The target was a bacterial rubrerythrin diiron-binding domain-containing protein.

Target sequence: MDEKEYQLEIVEKMARNEDRLNELYVKYAHQFPSRSEFWNGLAREEVGHGAWIRTLKSRIEDGSVKFGTDRFNVDMINDFYTYVQQQELKINKGMPLISALVAAKEIEELMLEKKFFEVFHGDSLELQTLLLALEYSTKNHRSVVIDAWEEERKLMSA

Starting minibinder sequence: MPRFPPAAADMSDEEIFEYLLRVLEELMRAHPDADDEALKRLLRRFLREFFRERRRARRRRRR

The predicted pose of the binder on its target:
Amino acid sequence: MDEKEYQLEIVEKMARNEDRLNELYVKYAHQFPSRSEFWNGLAREEVGHGAWIRTLKSRIEDGSVKFGTDRFNVDMINDFYTYVQQQELKINKGMPLISALVAAKEIEELMLEKKFFEVFHGDSLELQTLLLALEYSTKNHRSVVIDAWEEERKLMSA
Amino acid sequence: MPRFPPAAADMSDEEIFEYLLRVLEELMRAHPDADDEALKRLLRRFLREFFRERRRARRRRRR
């Protein structure tokens, strides 16, 4: 696979992951109307993440962004997509809110634990900016999901 | 530290990304001796302040 073909594939798969995550959080918003603003807030940010990632496509096409064919772990990117699909398939009418909060917590933590957004020396300015912005947003998502999870735990133990 | 753009609350996602690219460029010029970790810390601090201010501005517009 040539380098540009690889780079476009990575960007498309990364953006597809954000689209999948947006879809999951939209479904949680519908499933849990009492928390719909919380879930839709997260979902809207995943749309933004996809848009940020897709801005790299034109920069790869014109050659201003490049990275080697070993820069990203494609299997890890594909595995994340499947993992989010599995959480979506678990959604049912009897599902408690705490289960969705645990799933979201684990999803946001997984991206950080697997270092999806690690920046290396030599990465282009555009790639560095993207990864740092995604890292910041993911850390914020983890924090707000943890807060919501803790709140729900307290309500369940009351 | 780079200044927030006017109407940050109204920026599209693509406009935000392009703006953040300019912020990183400015940080690199302002801090020519900074290593990669220092630049990351500066950008993270800016990101926190920028998105916090954007959220505040968006809430004010909804009132």

All structures and binding changes described here were computational predictions, and none was confirmed by measurement.

The first round swapped L to T at position 20, in the binder's first helix, where the leucine grazed target T129 and A133. The predicted result was a loss in binding relative to the starting design, which remained the current lead. The variant had no reliable pose to inspect, but a smaller, more polar side chain may have weakened the hydrophobic packing behind the binding face.

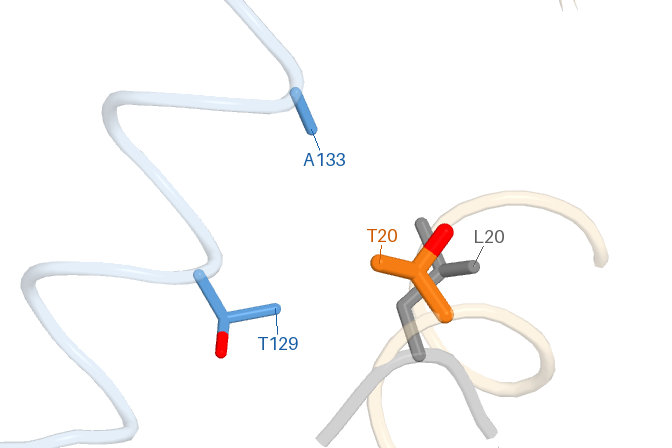
L to T at position 20 near target T129 and A133, with the old side chain in gray, the new one in orange and target residues in blue. The close-ups each come from a single predicted structure, whose polar contacts are dashed; only those that persist from model to model count as bonds in the text.

Next came M to Q at position 28, farther along that helix, where the methionine brushed target L125. The variant was expected to roughly equal the current lead in binding and was not kept. Glutamine brushed L125 too, suggesting that so light a contact did not require a hydrophobic side chain.

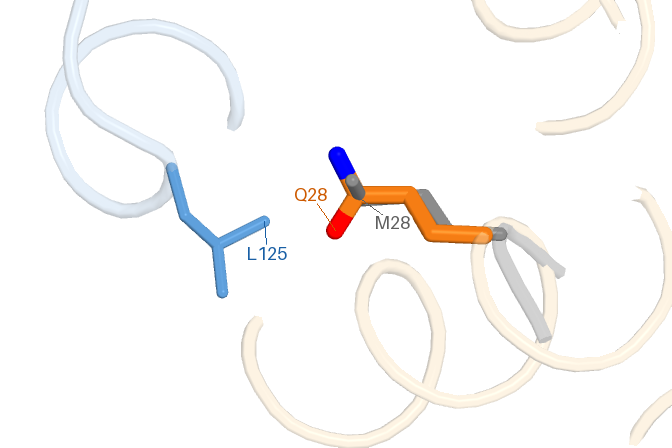
M to Q at position 28, with target L125.

The third round swapped D to N at position 36, in the second helix, where the aspartate just reached target H121. The binder was predicted to engage the target about as tightly as the current lead, which stayed in place. Asparagine made no lasting contact, so the negative charge apparently contributed little.

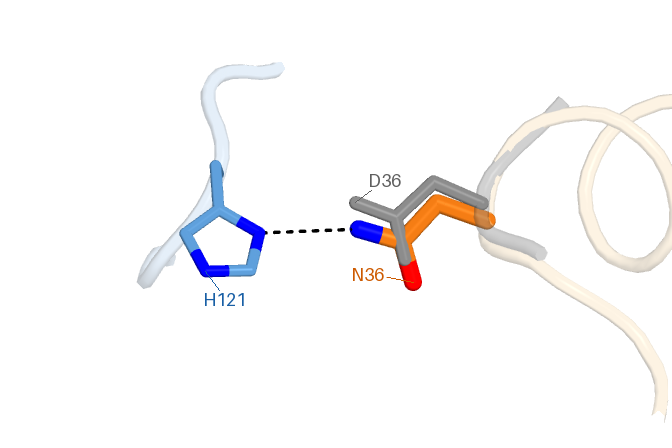
D to N at position 36, with target H121.

Back in the first helix, L to Q at position 21 replaced a leucine resting against target E126 and T129. After this swap, the binder was predicted to hold on more loosely than the current lead, and leucine stayed. No dependable pose emerged. Leucine probably covered the nonpolar parts of those target side chains, a job that suits a polar amide poorly.

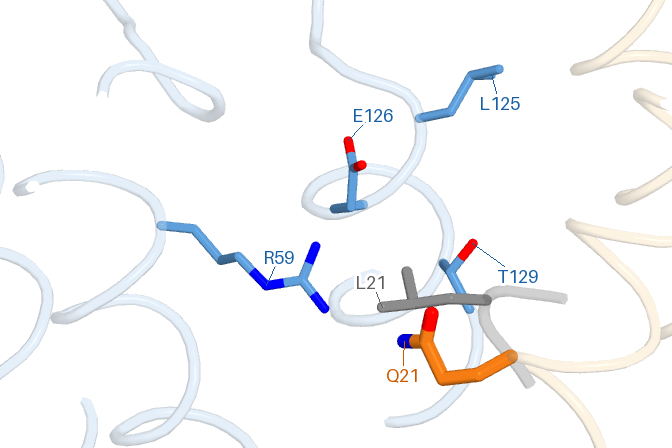
L to Q at position 21, with target R59, L125, E126 and T129.

The fifth round swapped S to P at position 12, a loop residue just before the first helix with no stable target contact. The computed result was a large gain in binding, and the variant became the current lead. Proline made no stable contact either, but the interface adjusted. Binder E18 met target T55 and binder F51 met target A133, while binder D13 left target G48 and approached the like-charged E45. Binder K40 lost its packing against target V119 and L132. Proline restricts the backbone and may have steadied the start of the helix, although the contacts alone did not explain so large a gain.

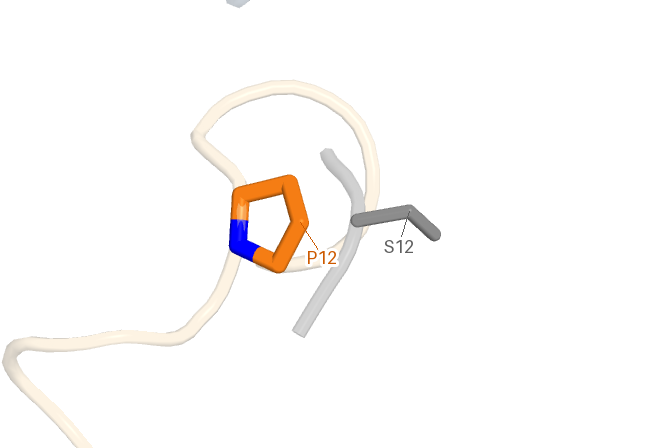
S to P at position 12, with no target residue near enough to be drawn.

In the second helix, L to M at position 43 replaced a leucine lying against target T129. The variant was expected to bind about as well as the current lead and was set aside. Methionine kept the T129 contact, so this spot seemed to accept either hydrophobic shape.

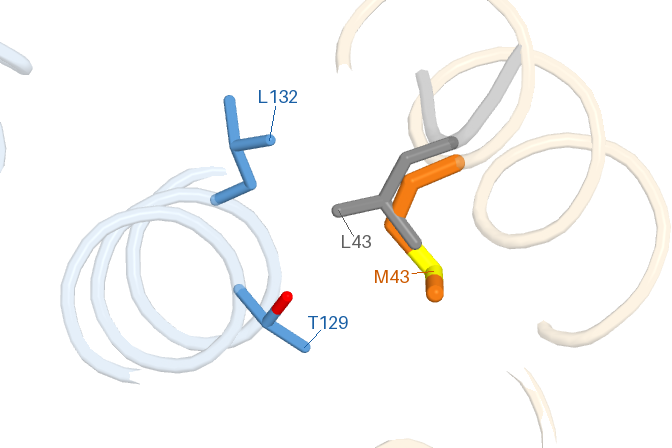
L to M at position 43, with target T129 and L132.

The seventh round swapped E to N at position 14, early in the first helix, where the glutamate skimmed target G48, A51 and W52. The binder was predicted to engage less tightly than the current lead, so glutamate stayed. Asparagine reached only A51, and lightly. Its shorter reach may have mattered, as may the general tendency of glutamate to stabilize the first turn of a helix.

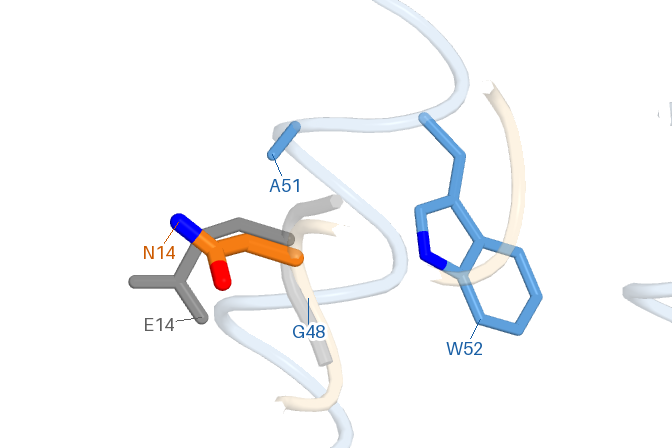
E to N at position 14, with target G48, A51 and W52.

Then came L to T at position 21, where the current lead's leucine leaned on target E126. After the swap, the modelled hold was far looser, and the variant was dropped. It yielded no trustworthy pose. Threonine is short, polar and less favorable in helices, so, like glutamine, it probably could not reproduce leucine's fit.

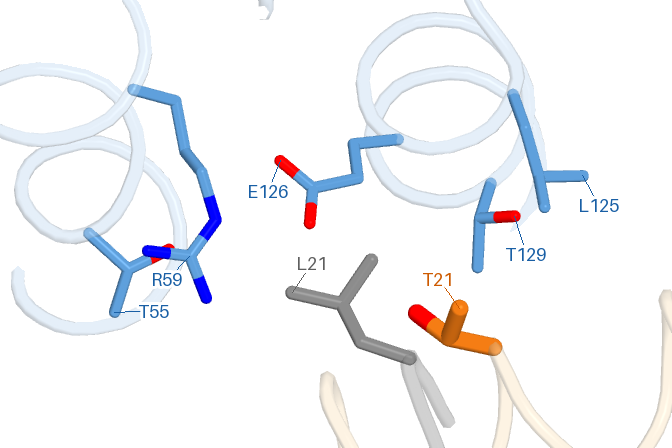
L to T at position 21, with target T55, R59, L125, E126 and T129.

The ninth round swapped K to Y at position 40, in the second helix, where the lysine now made only glancing contact with target Q128. The prediction was a gain in binding, and this variant became the current lead, carrying P12 with it. Tyrosine settled against target V119 and Q128. Elsewhere, binder D36 gained contact with target L125, and binder L47 with target A133. A broad aromatic ring likely covered the surface around V119 better than a flexible, charged lysine.

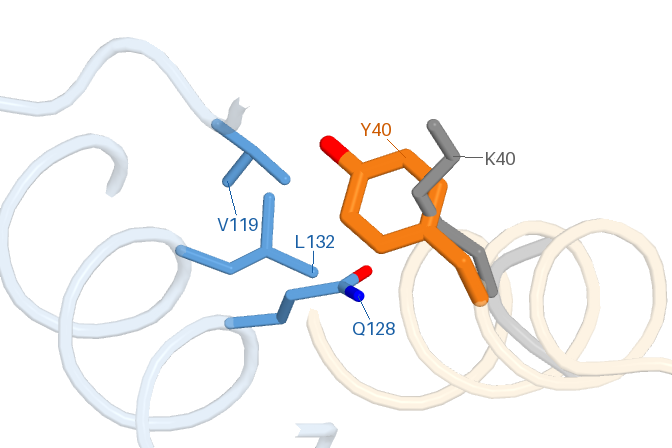
K to Y at position 40, with target V119, Q128 and L132.

In the first helix, L to H at position 24 replaced a leucine nestled against target L125 and E126. The variant was expected to fall short of the current lead in binding and was not kept. Histidine contacted target L125 and Q128 and hydrogen-bonded to T129, and binder R59 gained a salt bridge to target D147. However, binder D36 and L39 came away from target L125, and binder E18 from target T55. The ring seemed to disturb the packing around L125 at a cost the new polar contacts did not repay.

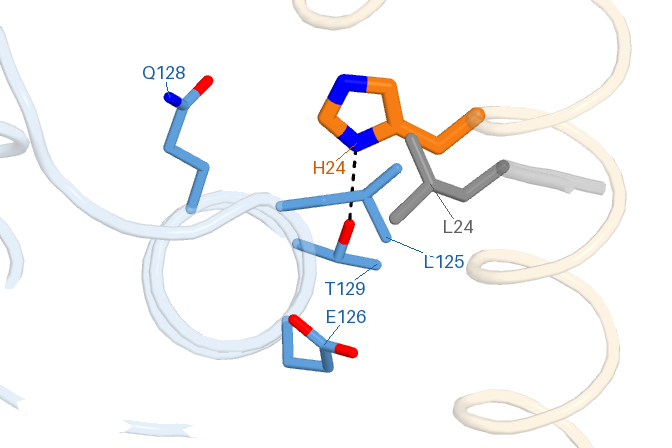
L to H at position 24, with target L125, E126, Q128 and T129.

The eleventh round swapped F to L at position 51, in the second helix, where the ring lay against target W52, A133 and Y136. The binder was predicted to engage less tightly than the current lead, and phenylalanine was retained. Leucine kept only Y136, and the pose shifted. Binder D13 traded its backbone hydrogen bond with target W52 for hydrogen bonds to target Y136 and N140, while binder F17 left target T55 and L56. The large ring had probably helped fix the binder's position by spanning the gap between the target's aromatic side chains.

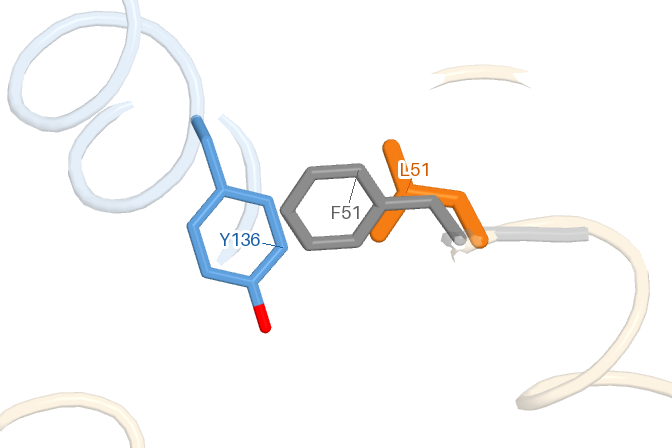
F to L at position 51, with target Y136 and the old binder laid onto the new pose.

The following swap was L to M at position 21, the first-helix leucine beside target E126. Afterward, the binder was predicted to hold on far more loosely than the current lead, which was unchanged. Yet methionine reached target R59, E126 and T129, and binder E18 formed a salt bridge with target R59. These contacts did not explain the loss. Taken with glutamine and threonine, the result suggested that leucine's particular shape mattered beyond its hydrophobicity.

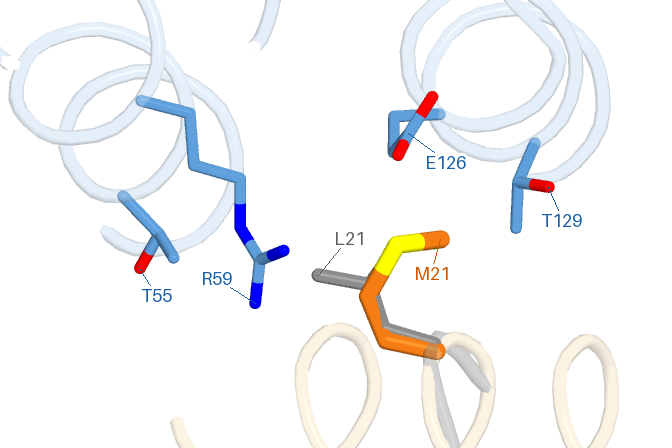
L to M at position 21, with target T55, R59, E126 and T129.

The thirteenth round swapped L to F at position 47, midway along the second helix, where leucine sat against target L132, A133 and Y136. The computed result was a large loss in binding relative to the current lead, and the swap was discarded. Phenylalanine kept those neighbors and added target T129. The ring may have been too bulky for the space, since touching more residues does not guarantee a comfortable fit.

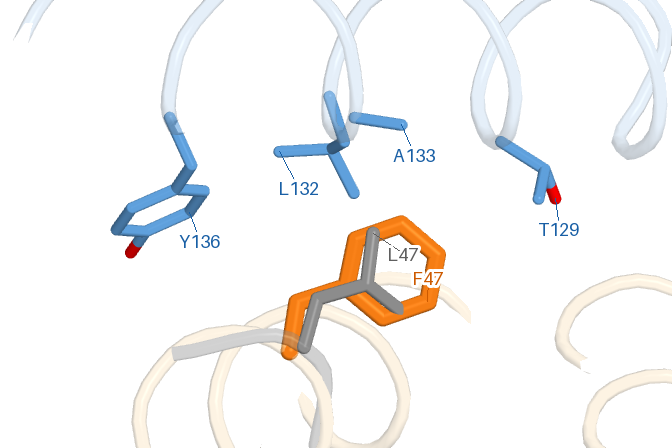
L to F at position 47, with target T129, L132, A133 and Y136.

Farther along that helix, R to K at position 55 replaced an arginine resting on target N140. The variant was expected to about match the current lead in binding and was not adopted. Lysine kept the contact and added a hydrogen bond to N140, so either long, positive side chain appeared to serve.

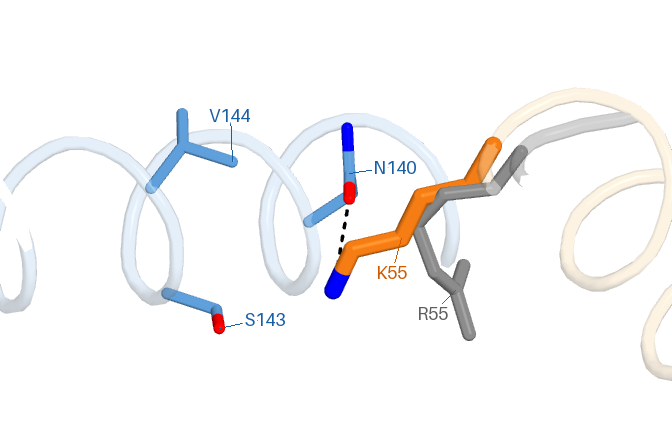
R to K at position 55, with target N140, S143 and V144.

The fifteenth round swapped R to I at position 44, in the second helix, where arginine lay along target L132 and Y136, close to the like-charged K139. The binder was predicted to engage less tightly than the current lead, so arginine stayed. Isoleucine contacted only L132, while binder L43 lost target T129 and binder F51 lost target W52. Arginine's long reach to Y136 was apparently worth more than relief from charge repulsion.

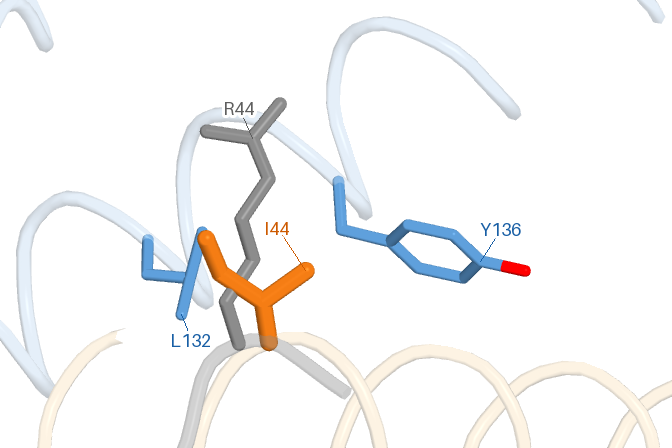
R to I at position 44, with target L132 and Y136.

Near the binder's C-terminus, R to E at position 62 reversed a positive charge that sat close to the target's own R44. After the swap, the modelled hold was about as tight as that of the current lead, which remained. Glutamate found no steady partner, suggesting that this end of the helix was too peripheral for its charge to matter much.

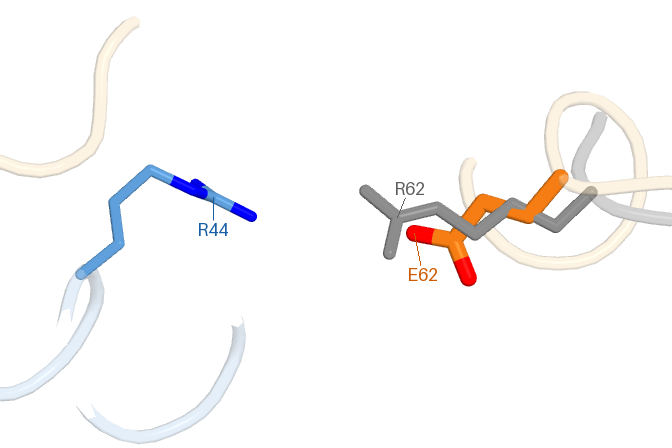
R to E at position 62, with target R44.

The seventeenth round swapped L to Y at position 24, the first-helix leucine against target L125 and E126. The prediction was a large loss in binding, and the current lead kept its leucine. Tyrosine contacted only L125, and binder D36 and L39 again lost touch with that target residue. As with histidine, a rigid ring seemed to crowd the packing, and the larger ring fared worse.

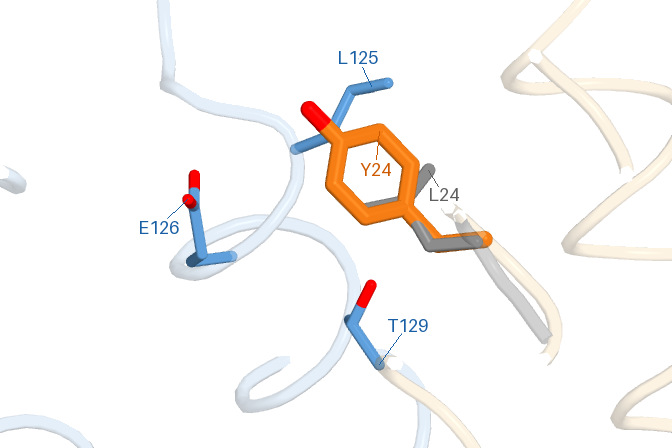
L to Y at position 24, with target L125, E126 and T129.

Next was L to I at position 47, the second-helix leucine against target L132, A133 and Y136. The variant was expected to surpass the current lead in binding, and it took its place. Isoleucine contacted target T129, L132 and Y136. Binder L43 gained target L132, and binder F51 gained target S137 and a backbone hydrogen bond with N140. Meanwhile, binder L24 left target E126 and binder Y40 left target Q128. Unlike phenylalanine, isoleucine changed the shape without adding bulk, which may have let the helix settle more snugly.

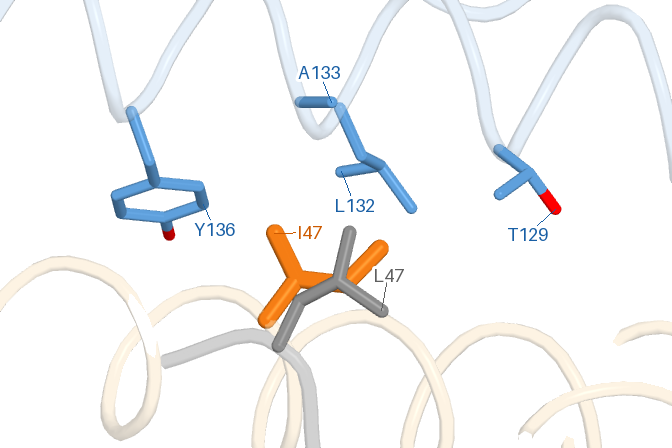
L to I at position 47, with target T129, L132, A133 and Y136.

The nineteenth round swapped D to P at position 13, at the start of the first helix. The aspartate lay against the like-charged target E45 and shared a backbone hydrogen bond with target W52. The binder was predicted to engage about as tightly as the current lead, and the swap was not kept. Proline preserved the hydrogen bond and contacted target R44 and E45, while binder R54 gained a salt bridge to target E45. The shared backbone interaction may have mattered more than either side chain.

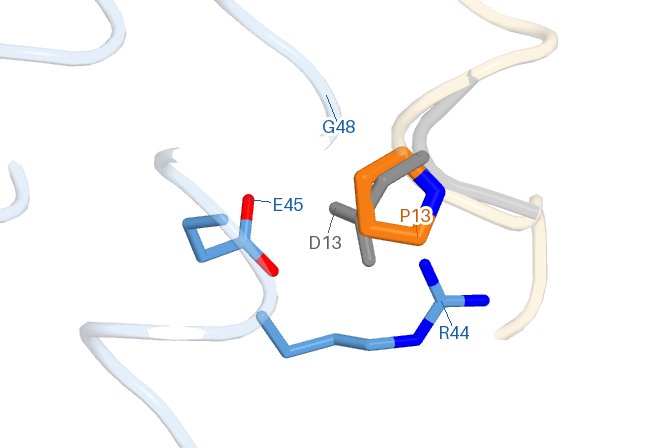
D to P at position 13, with target R44, E45 and G48.

The best design overall combined S to P at position 12, K to Y at position 40 and L to I at position 47. It was predicted to bind far better than the starting design, and its modelled interface was assigned high confidence.

Final sequence: MPRFPPAAADMPDEEIFEYLLRVLEELMRAHPDADDEALYRLLRRFIREFFRERRRARRRRRR

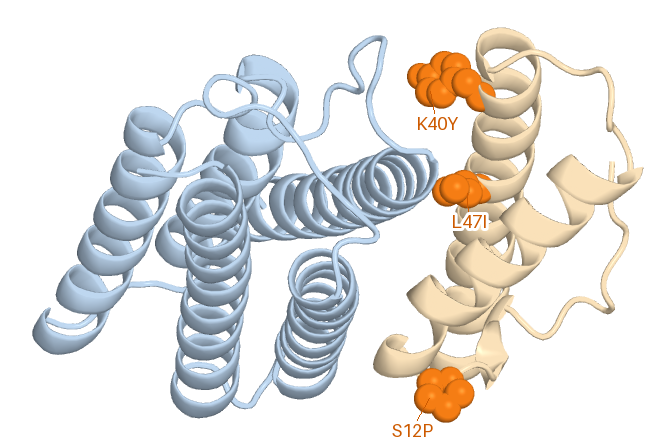
The whole final complex, with the target in pale blue, the binder in pale orange and the side chains that differ from the start as orange spheres.

For this target, the predictions favored a closely fitted hydrophobic face built from both binder helices. On the first, F17, which was never swapped, covered target W52, T55, L56, T129 and L130. Leucine was preferred at position 21 against target E126 and T129, at position 24 against target L125, and at position 20 despite its light contact. On the second helix, the models favored tyrosine at 40 by target V119 and L132, leucine or methionine at 43, and isoleucine at 47 among target T129, L132 and Y136. They also favored a long arginine at 44 reaching target Y136, and an aromatic ring at 51 between target W52 and Y136.

Around that face, the predictions favored proline at binder position 12 and glutamate at 14, which finally formed a salt bridge with target R44. Positions 13, 28, 36, 55 and 62 tolerated the swaps tried. The changes to avoid, by these predictions, were polar replacements at 20 or 21, even methionine at 21, rings at 24 or 47, and shorter side chains at 14, 44 or 51. Extra contacts or hydrogen bonds did not reliably improve predicted binding, and side-chain size and shape appeared to be the better guide.